Researcher: The target is the bacterial mercuric resistance operon regulatory protein, and the binder is an 88-residue minibinder.

Target sequence: MRIKEAAEKAGVGVETLRYYERRGLLDAPPRTGAGYRSYDAEAVRVVRFIKGAQELGFTLKEVAELLALREGGTCSEARAAAELKLEDVGRKIERLRAIRAALEELVSTCTGTGSTRSCPILEAMEGQE

Starting binder: GEEEEEYTEDDRLADEAISYVIDKYEEETGMGYSQKQVDDIVNYAKAIVERGVMLSKEELSELAEEFEYIDDETIELFDEFLKARFGR

What is the site like?

Modeller: It includes a helical stretch of the target carrying E15, R18, Y19, R22 and R23, and a neighbouring segment from G57 to L60. All structures and binding outcomes here are computer predictions, not measurements. Each trial is compared with the parent, the best design so far.

Researcher: True or false: S19V with Q35H changes predicted binding very little.

Modeller: True. In the binder's first helix, valine cannot make serine's hydrogen bond to target Y19. In the second, histidine gives up glutamine's contacts with target V12 and Y20, stays against K51 and hydrogen-bonds to E55. The changes may offset each other, or simply matter little. The starting design remains the parent.

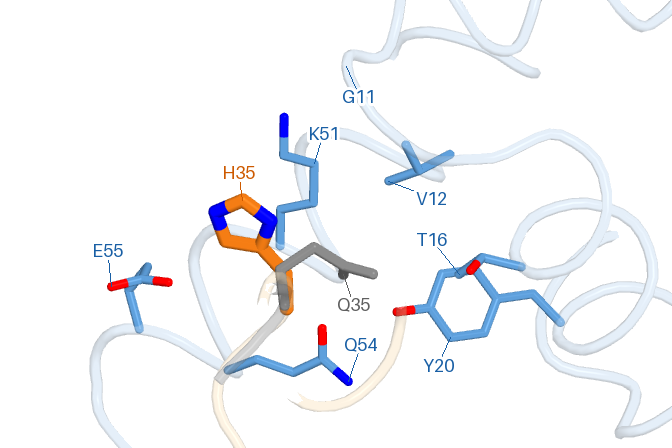
Q35H near target Y20, K51 and E55, with the old side chain gray, the new one orange and target residues blue. Here and below, any dashes link polar atoms that lie close in one sampled model; a bond that most other predictions lack is treated as absent in the text.

Researcher: Is predicted binding preserved, improved or reduced following I22V and E26P?

Modeller: Greatly reduced. Both sit in the first helix. Valine still meets target L60, but proline loses glutamate's packing on target T59 and L60 and its hydrogen bond to the L60 backbone. The binder's following loop also loses contact with target G57, K85 and K92. Proline tends to disrupt helices, making it the likelier cause.

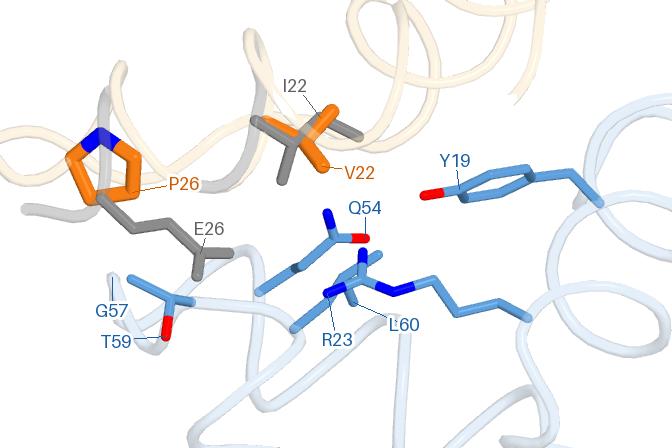
E26P and I22V near target T59 and L60, with the old binder laid onto the new pose.

Researcher: Could D23E with E26A give a tighter predicted hold?

Modeller: No, a looser one. The longer E23 keeps the salt bridge to target R23 and reaches the L60 backbone, while A26 rests only on target T59. The same loop contacts disappear, suggesting that a bond from binder position 23 cannot replace what E26 supplies.

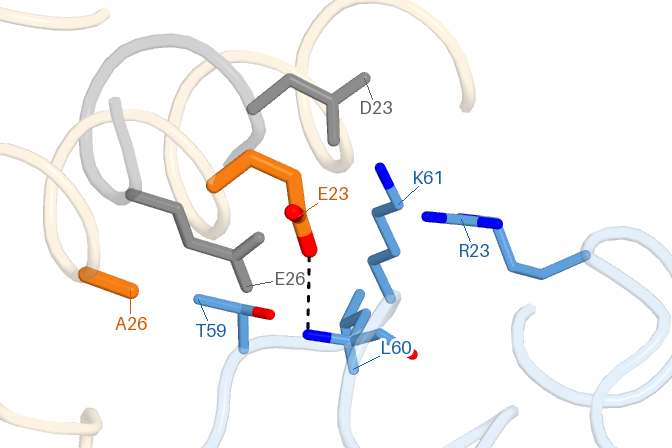
D23E and E26A beside target R23, T59 and L60.

Researcher: Does the G30A, Q35M variant enhance modelled binding?

Modeller: No, it is essentially unaltered. In the loop between the first two helices, alanine keeps glycine's backbone hydrogen bond to target K85. Methionine lies against target V12 and K51 as glutamine does, without the hydrogen bond to Y20, which therefore seems dispensable.

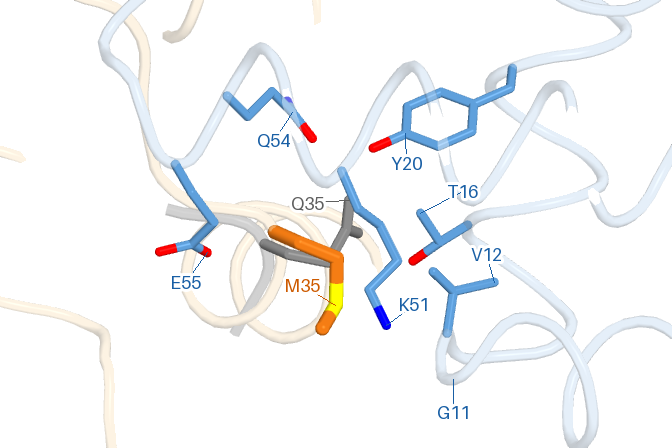
Q35M among target V12, Y20 and K51.

Researcher: How do E5R and K46R look for binding?

Modeller: Promising: predicted binding improves, and this becomes the parent. In the binder's N-terminal loop, position 5 trades a salt bridge with target R18 for one with E15, though its positive charge now lies near target R18 and R22. In the second helix, R46 keeps lysine's packing and salt bridge with target E15. Two arginines may suit that acid, but neither substitution can be credited alone.

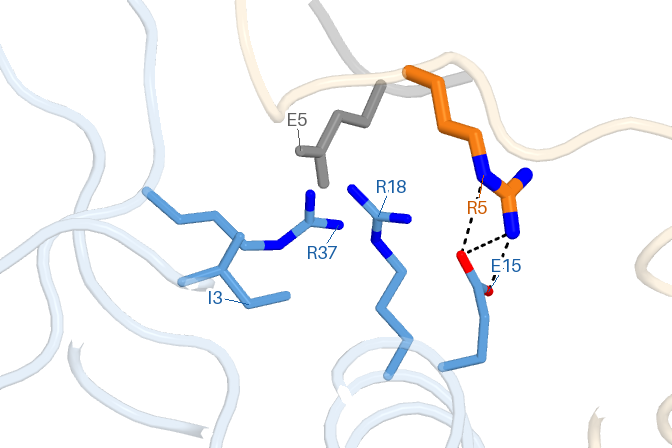
E5R beside target E15 and R18.

Researcher: True or false: R5K with E26L barely changes predicted binding.

Modeller: False; it deteriorates sharply. K5 has no lasting contact, so its bridge to target E15 is gone. Leucine packs along target G57, F58 and T59 but cannot hydrogen-bond to the L60 backbone through its side chain. Binder D23 picks up that bond while losing target R23, and backbone bonds to target K85 and K92 vanish. Greasy packing seems a poor replacement for glutamate.

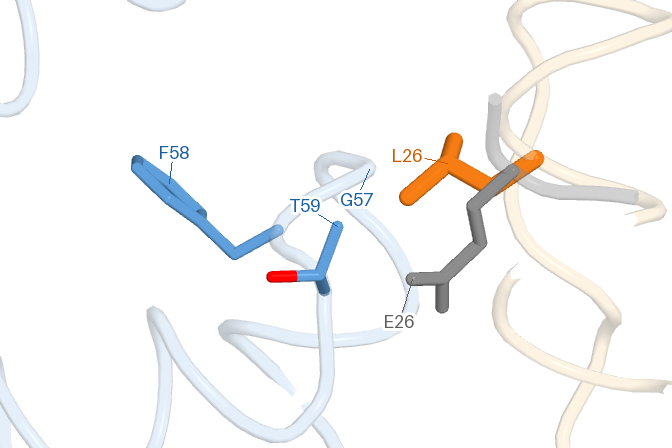
E26L near target G57, F58 and T59, with the old binder laid onto the new pose.

Researcher: Do E26F and V42Y preserve, improve or reduce predicted binding?

Modeller: They reduce it greatly, and the variant has no reliable placement on the target. In the parent, V42 of the second helix fits against target E15, T16 and Y19. Tyrosine might crowd that spot, and phenylalanine removes the acid at binder position 26, but there are no trustworthy new contacts to test either idea.

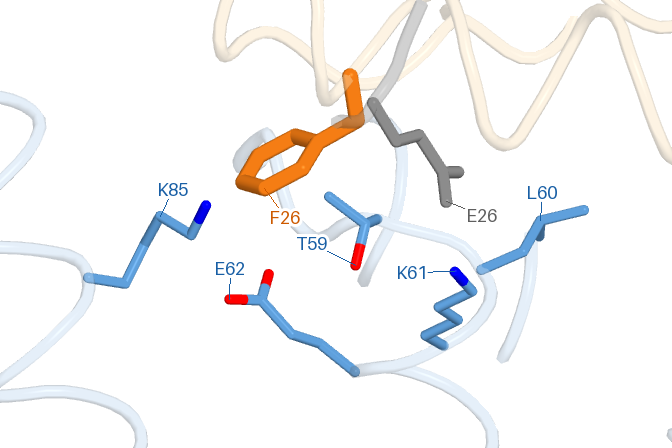
E26F near target T59, L60 and K61, with the variant laid onto the parent's pose.

Researcher: Could M31L with G32V tighten the predicted hold?

Modeller: No, it stays similar. In the connecting loop, leucine loses methionine's packing on target G57, V89 and K92. Valine replaces glycine's backbone bond to target G57 with packing on G57 and T59, and binder E27 gains a salt bridge to target K61. The bond to target K85 goes too, so losing it need not be costly.

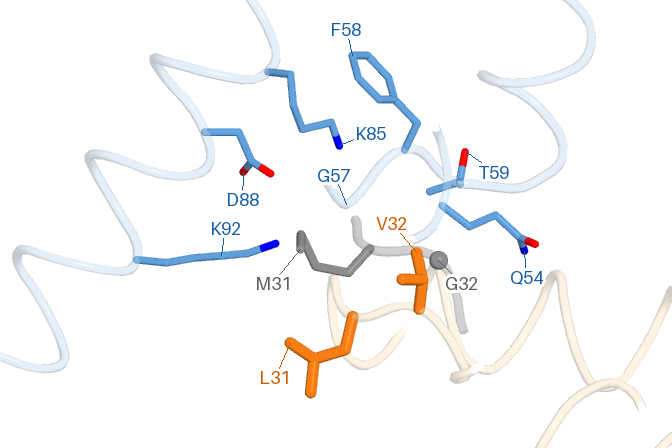
G32V and M31L near target G57, T59 and K92.

Researcher: Does the E4Q, D15V variant enhance predicted binding?

Modeller: No, it reduces it substantially. In this parent, N-terminal E4 forms salt bridges with target R31 and R37 and touches Y36, whereas glutamine only grazes R31 and G35. In the first helix, V15 keeps aspartate's packing on target Y19 and R22 but loses the R22 salt bridge. Some connecting-loop contacts also go. Removing two acids from an arginine-rich surface plausibly explains the drop.

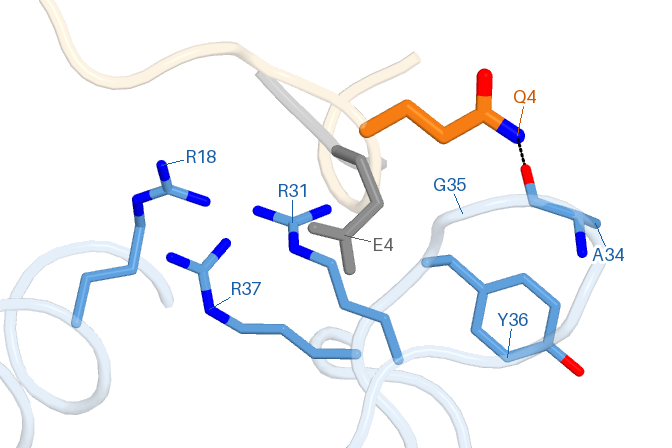
E4Q near target R31, Y36 and R37.

Researcher: How do E3D and Q35S look?

Modeller: Promising: modelled binding improves, so both are carried forward. Near the binder's N-terminus, E3 lies against target I3 and K4, with a backbone bond to R18; D3 instead meets R2 and Y36, forming a salt bridge with R2. Serine keeps only the contact with target K51. The new bridge could help, as could the smaller side chain, and this trial cannot separate them.

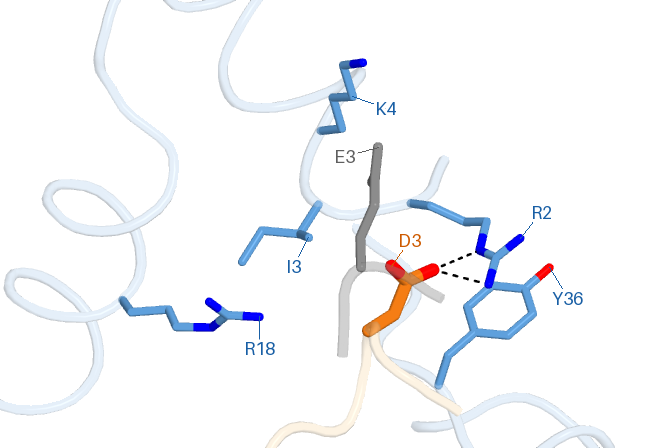
E3D near target R2, K4 and Y36.

Researcher: True or false: E4D with R5Q leaves predicted binding much the same.

Modeller: True. Binder position 4 stays acidic, exchanging packing on target Y36 for a salt bridge with R31. Glutamine loses the bridge to target E15 but sheds the repulsion from nearby arginines, and its backbone bonds to target R18. These effects may balance. The parent stays.

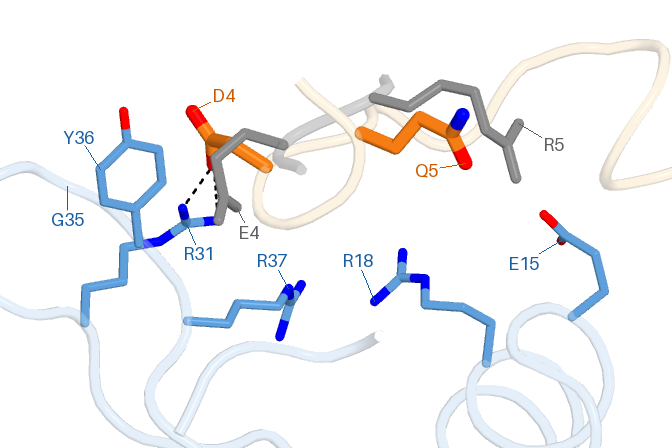
E4D and R5Q near target E15, R18 and R31.

Researcher: Is predicted binding preserved, improved or reduced following D15S and E26K?

Modeller: Sharply reduced. Serine still touches target Y19 but loses R22 and its salt bridge. Lysine leaves target T59 and L60 for the G57 backbone, bringing positive charge close to K85 and K92, and the binder's backbone bonds to those lysines disappear. Both substitutions appear to work against the target's positive charge.

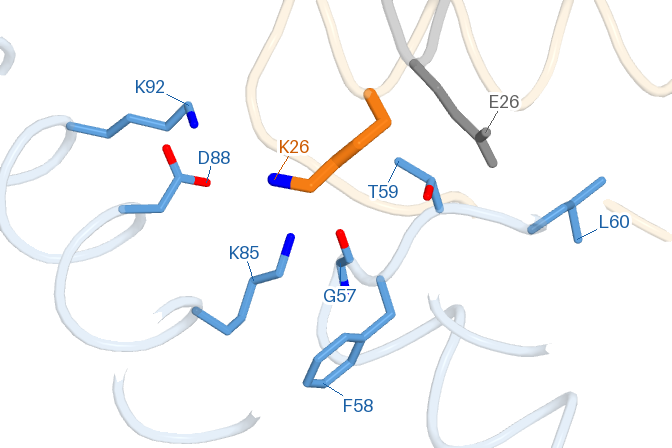
E26K near target G57, K85 and K92.

Researcher: Could E2D with D3M give a tighter modelled hold?

Modeller: No, the hold is similar. Binder position 2 only skims the target with either acid. Methionine loses the salt bridge to target R2 and just brushes Y36, while binder E4 gains contact with target R37. That weakens the case for the R2 bridge being important.

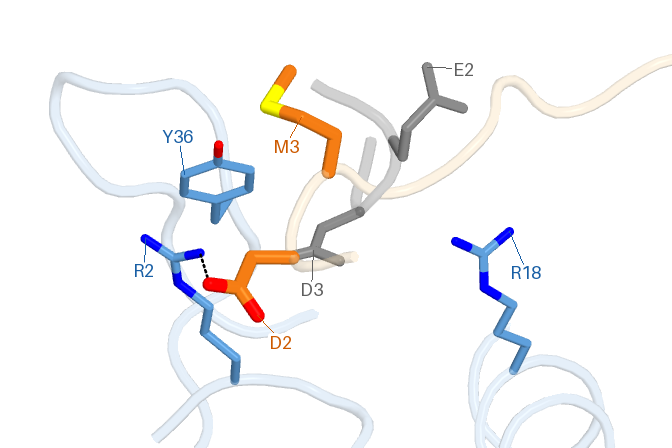
D3M and E2D near target R2, R18 and Y36.

Researcher: Does the E2Y, Y7D variant enhance predicted binding?

Modeller: No, it is about the same. Y2 finds no stable partner. Further along the N-terminal loop, D7 replaces tyrosine's packing on target R22 with salt bridges to R18 and R22. The charges match, but exposed salt bridges compete with water and may only repay the lost packing.

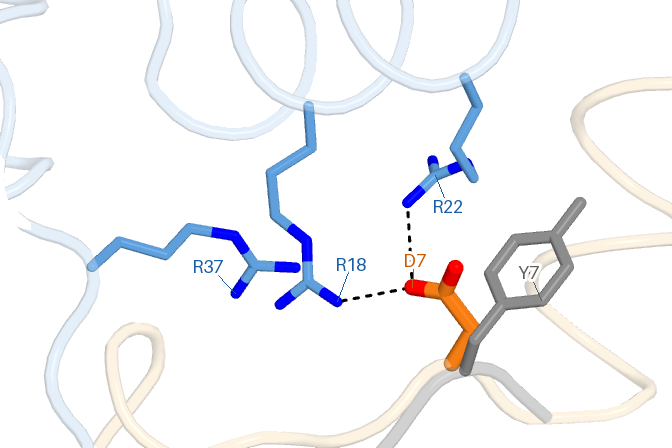
Y7D beside target R18 and R22.

Researcher: How do S35Y and R46H look?

Modeller: Unremarkable, with predicted binding little changed. Tyrosine extends serine's contact with target K51 to Q54 and E55. Histidine stays against target E15 without arginine's salt bridge. The extra packing may compensate, and a small side chain at binder position 35 does not seem required.

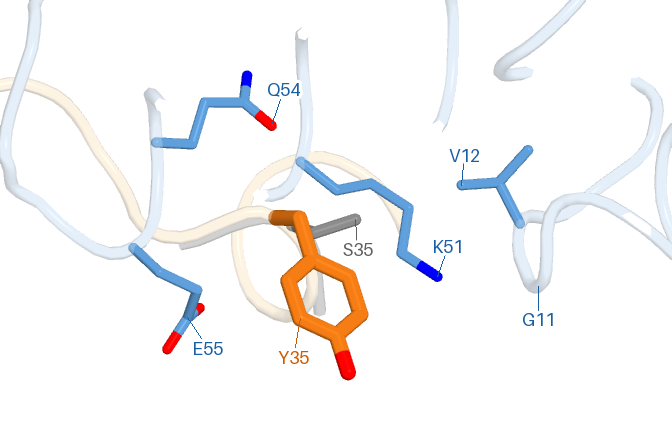
S35Y beside target K51, Q54 and E55.

Researcher: True or false: E26Q with N43R has little effect on predicted binding.

Modeller: False; it falls steeply. In the second helix, N43 scarcely reaches target E15, and arginine makes no steady contact. Q26 touches target G57 and T59 but loses L60. Binder D23 again leaves target R23 for the L60 backbone, and the bonds to target K85 and K92 go. Glutamine is nearly glutamate's shape, which suggests the charge matters, though N43R may contribute.

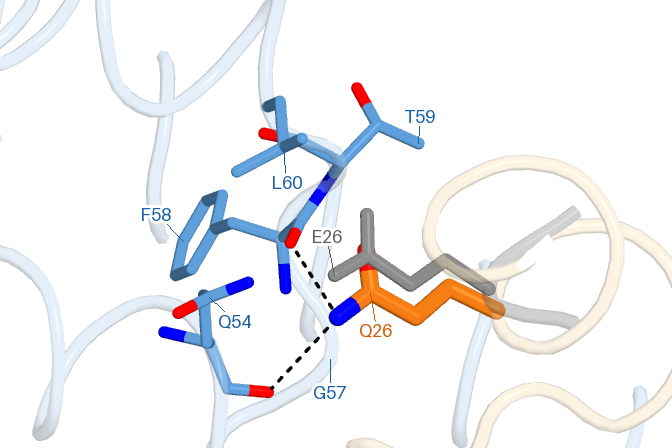
E26Q near target G57, T59 and L60, with the old binder laid onto the new pose.

Researcher: Do D3R and R5K preserve, improve or reduce modelled binding?

Modeller: They preserve it. The salt bridges to target R2 and E15 both go, leaving only glancing contacts with Y36 and R18. Since R5K is tolerated here, E26L looks the likelier cause of the drop when those two were paired, although the parent differs.

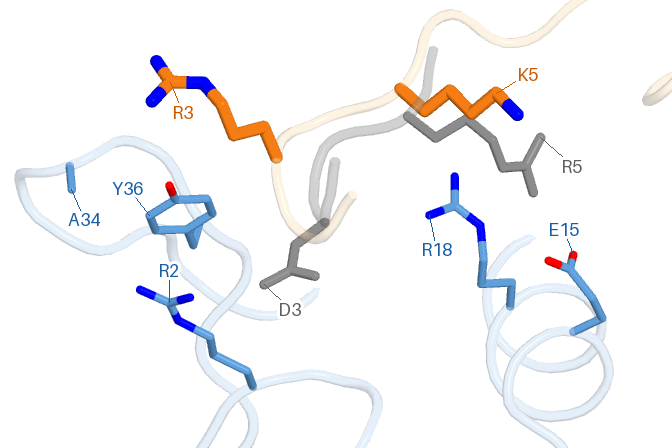
D3R and R5K near target R2, E15, R18 and Y36.

Researcher: Could E4D with R5Y tighten the predicted hold?

Modeller: No, it stays similar. D4 again trades target Y36 for a salt bridge with R31. Tyrosine gives up both the attraction to target E15 and the repulsion from R18 and R22, hardly touching R31. Binder position 5 appears tolerant, and the parent is unchanged.

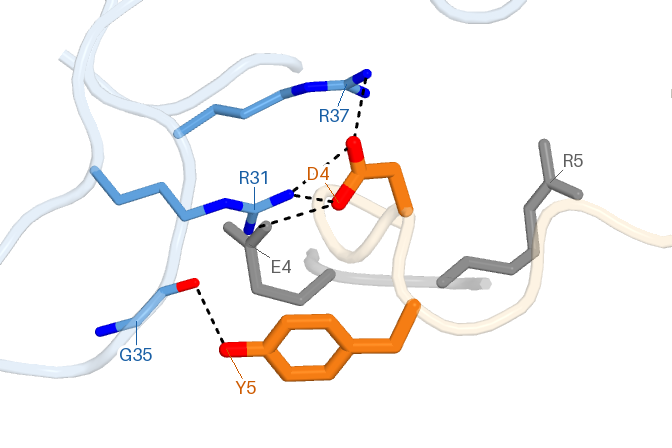
R5Y and E4D near target R31, G35 and R37, with the old binder laid onto the new pose.

Researcher: Which design is best overall?

Modeller: The one carrying E3D, E5R, Q35S and K46R. It is predicted to bind far better than the start, with a confidently modelled interface, though the contacts do not fully explain the gain.

Final binder: GEDEREYTEDDRLADEAISYVIDKYEEETGMGYSSKQVDDIVNYARAIVERGVMLSKEELSELAEEFEYIDDETIELFDEFLKARFGR

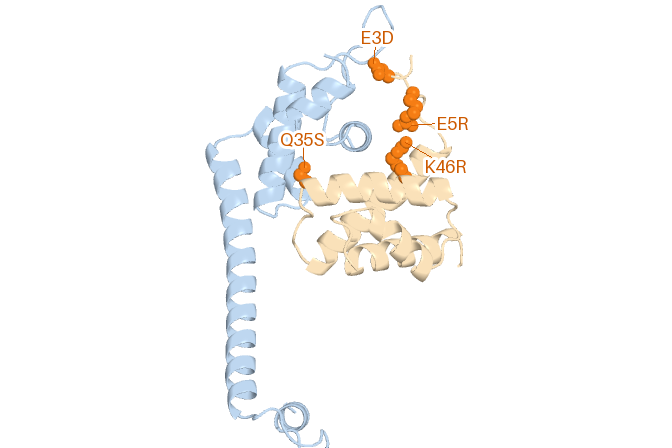
The whole final complex, with the target pale blue, the binder pale orange and side chains that differ from the start as orange spheres.

Researcher: What does this target want from a binder?

Modeller: The predictions most clearly favor glutamate at binder position 26, lying on target T59 and L60 and bonding to the L60 backbone. Every variant replacing it fares worse, though each carries a second substitution. They also favor keeping acids at binder positions 15 and 23, facing target R22 and R23, and probably at position 4.

The modelled packing comes from compact hydrophobic side chains: binder I18 on target Y19, I22 on L60, V38 on Y20, and V42 on E15, T16 and Y19. Binder D39 adds hydrogen bonds to target G13 and T16. The best design sets arginines at positions 5 and 46 against target E15, but these tolerate change, as do binder positions 2, 3, 7, 30 to 32 and 35.

The predictions argue against neutral or positive residues at binder position 26, stripping acids that face the target's arginines and, less certainly, adding bulk at position 42.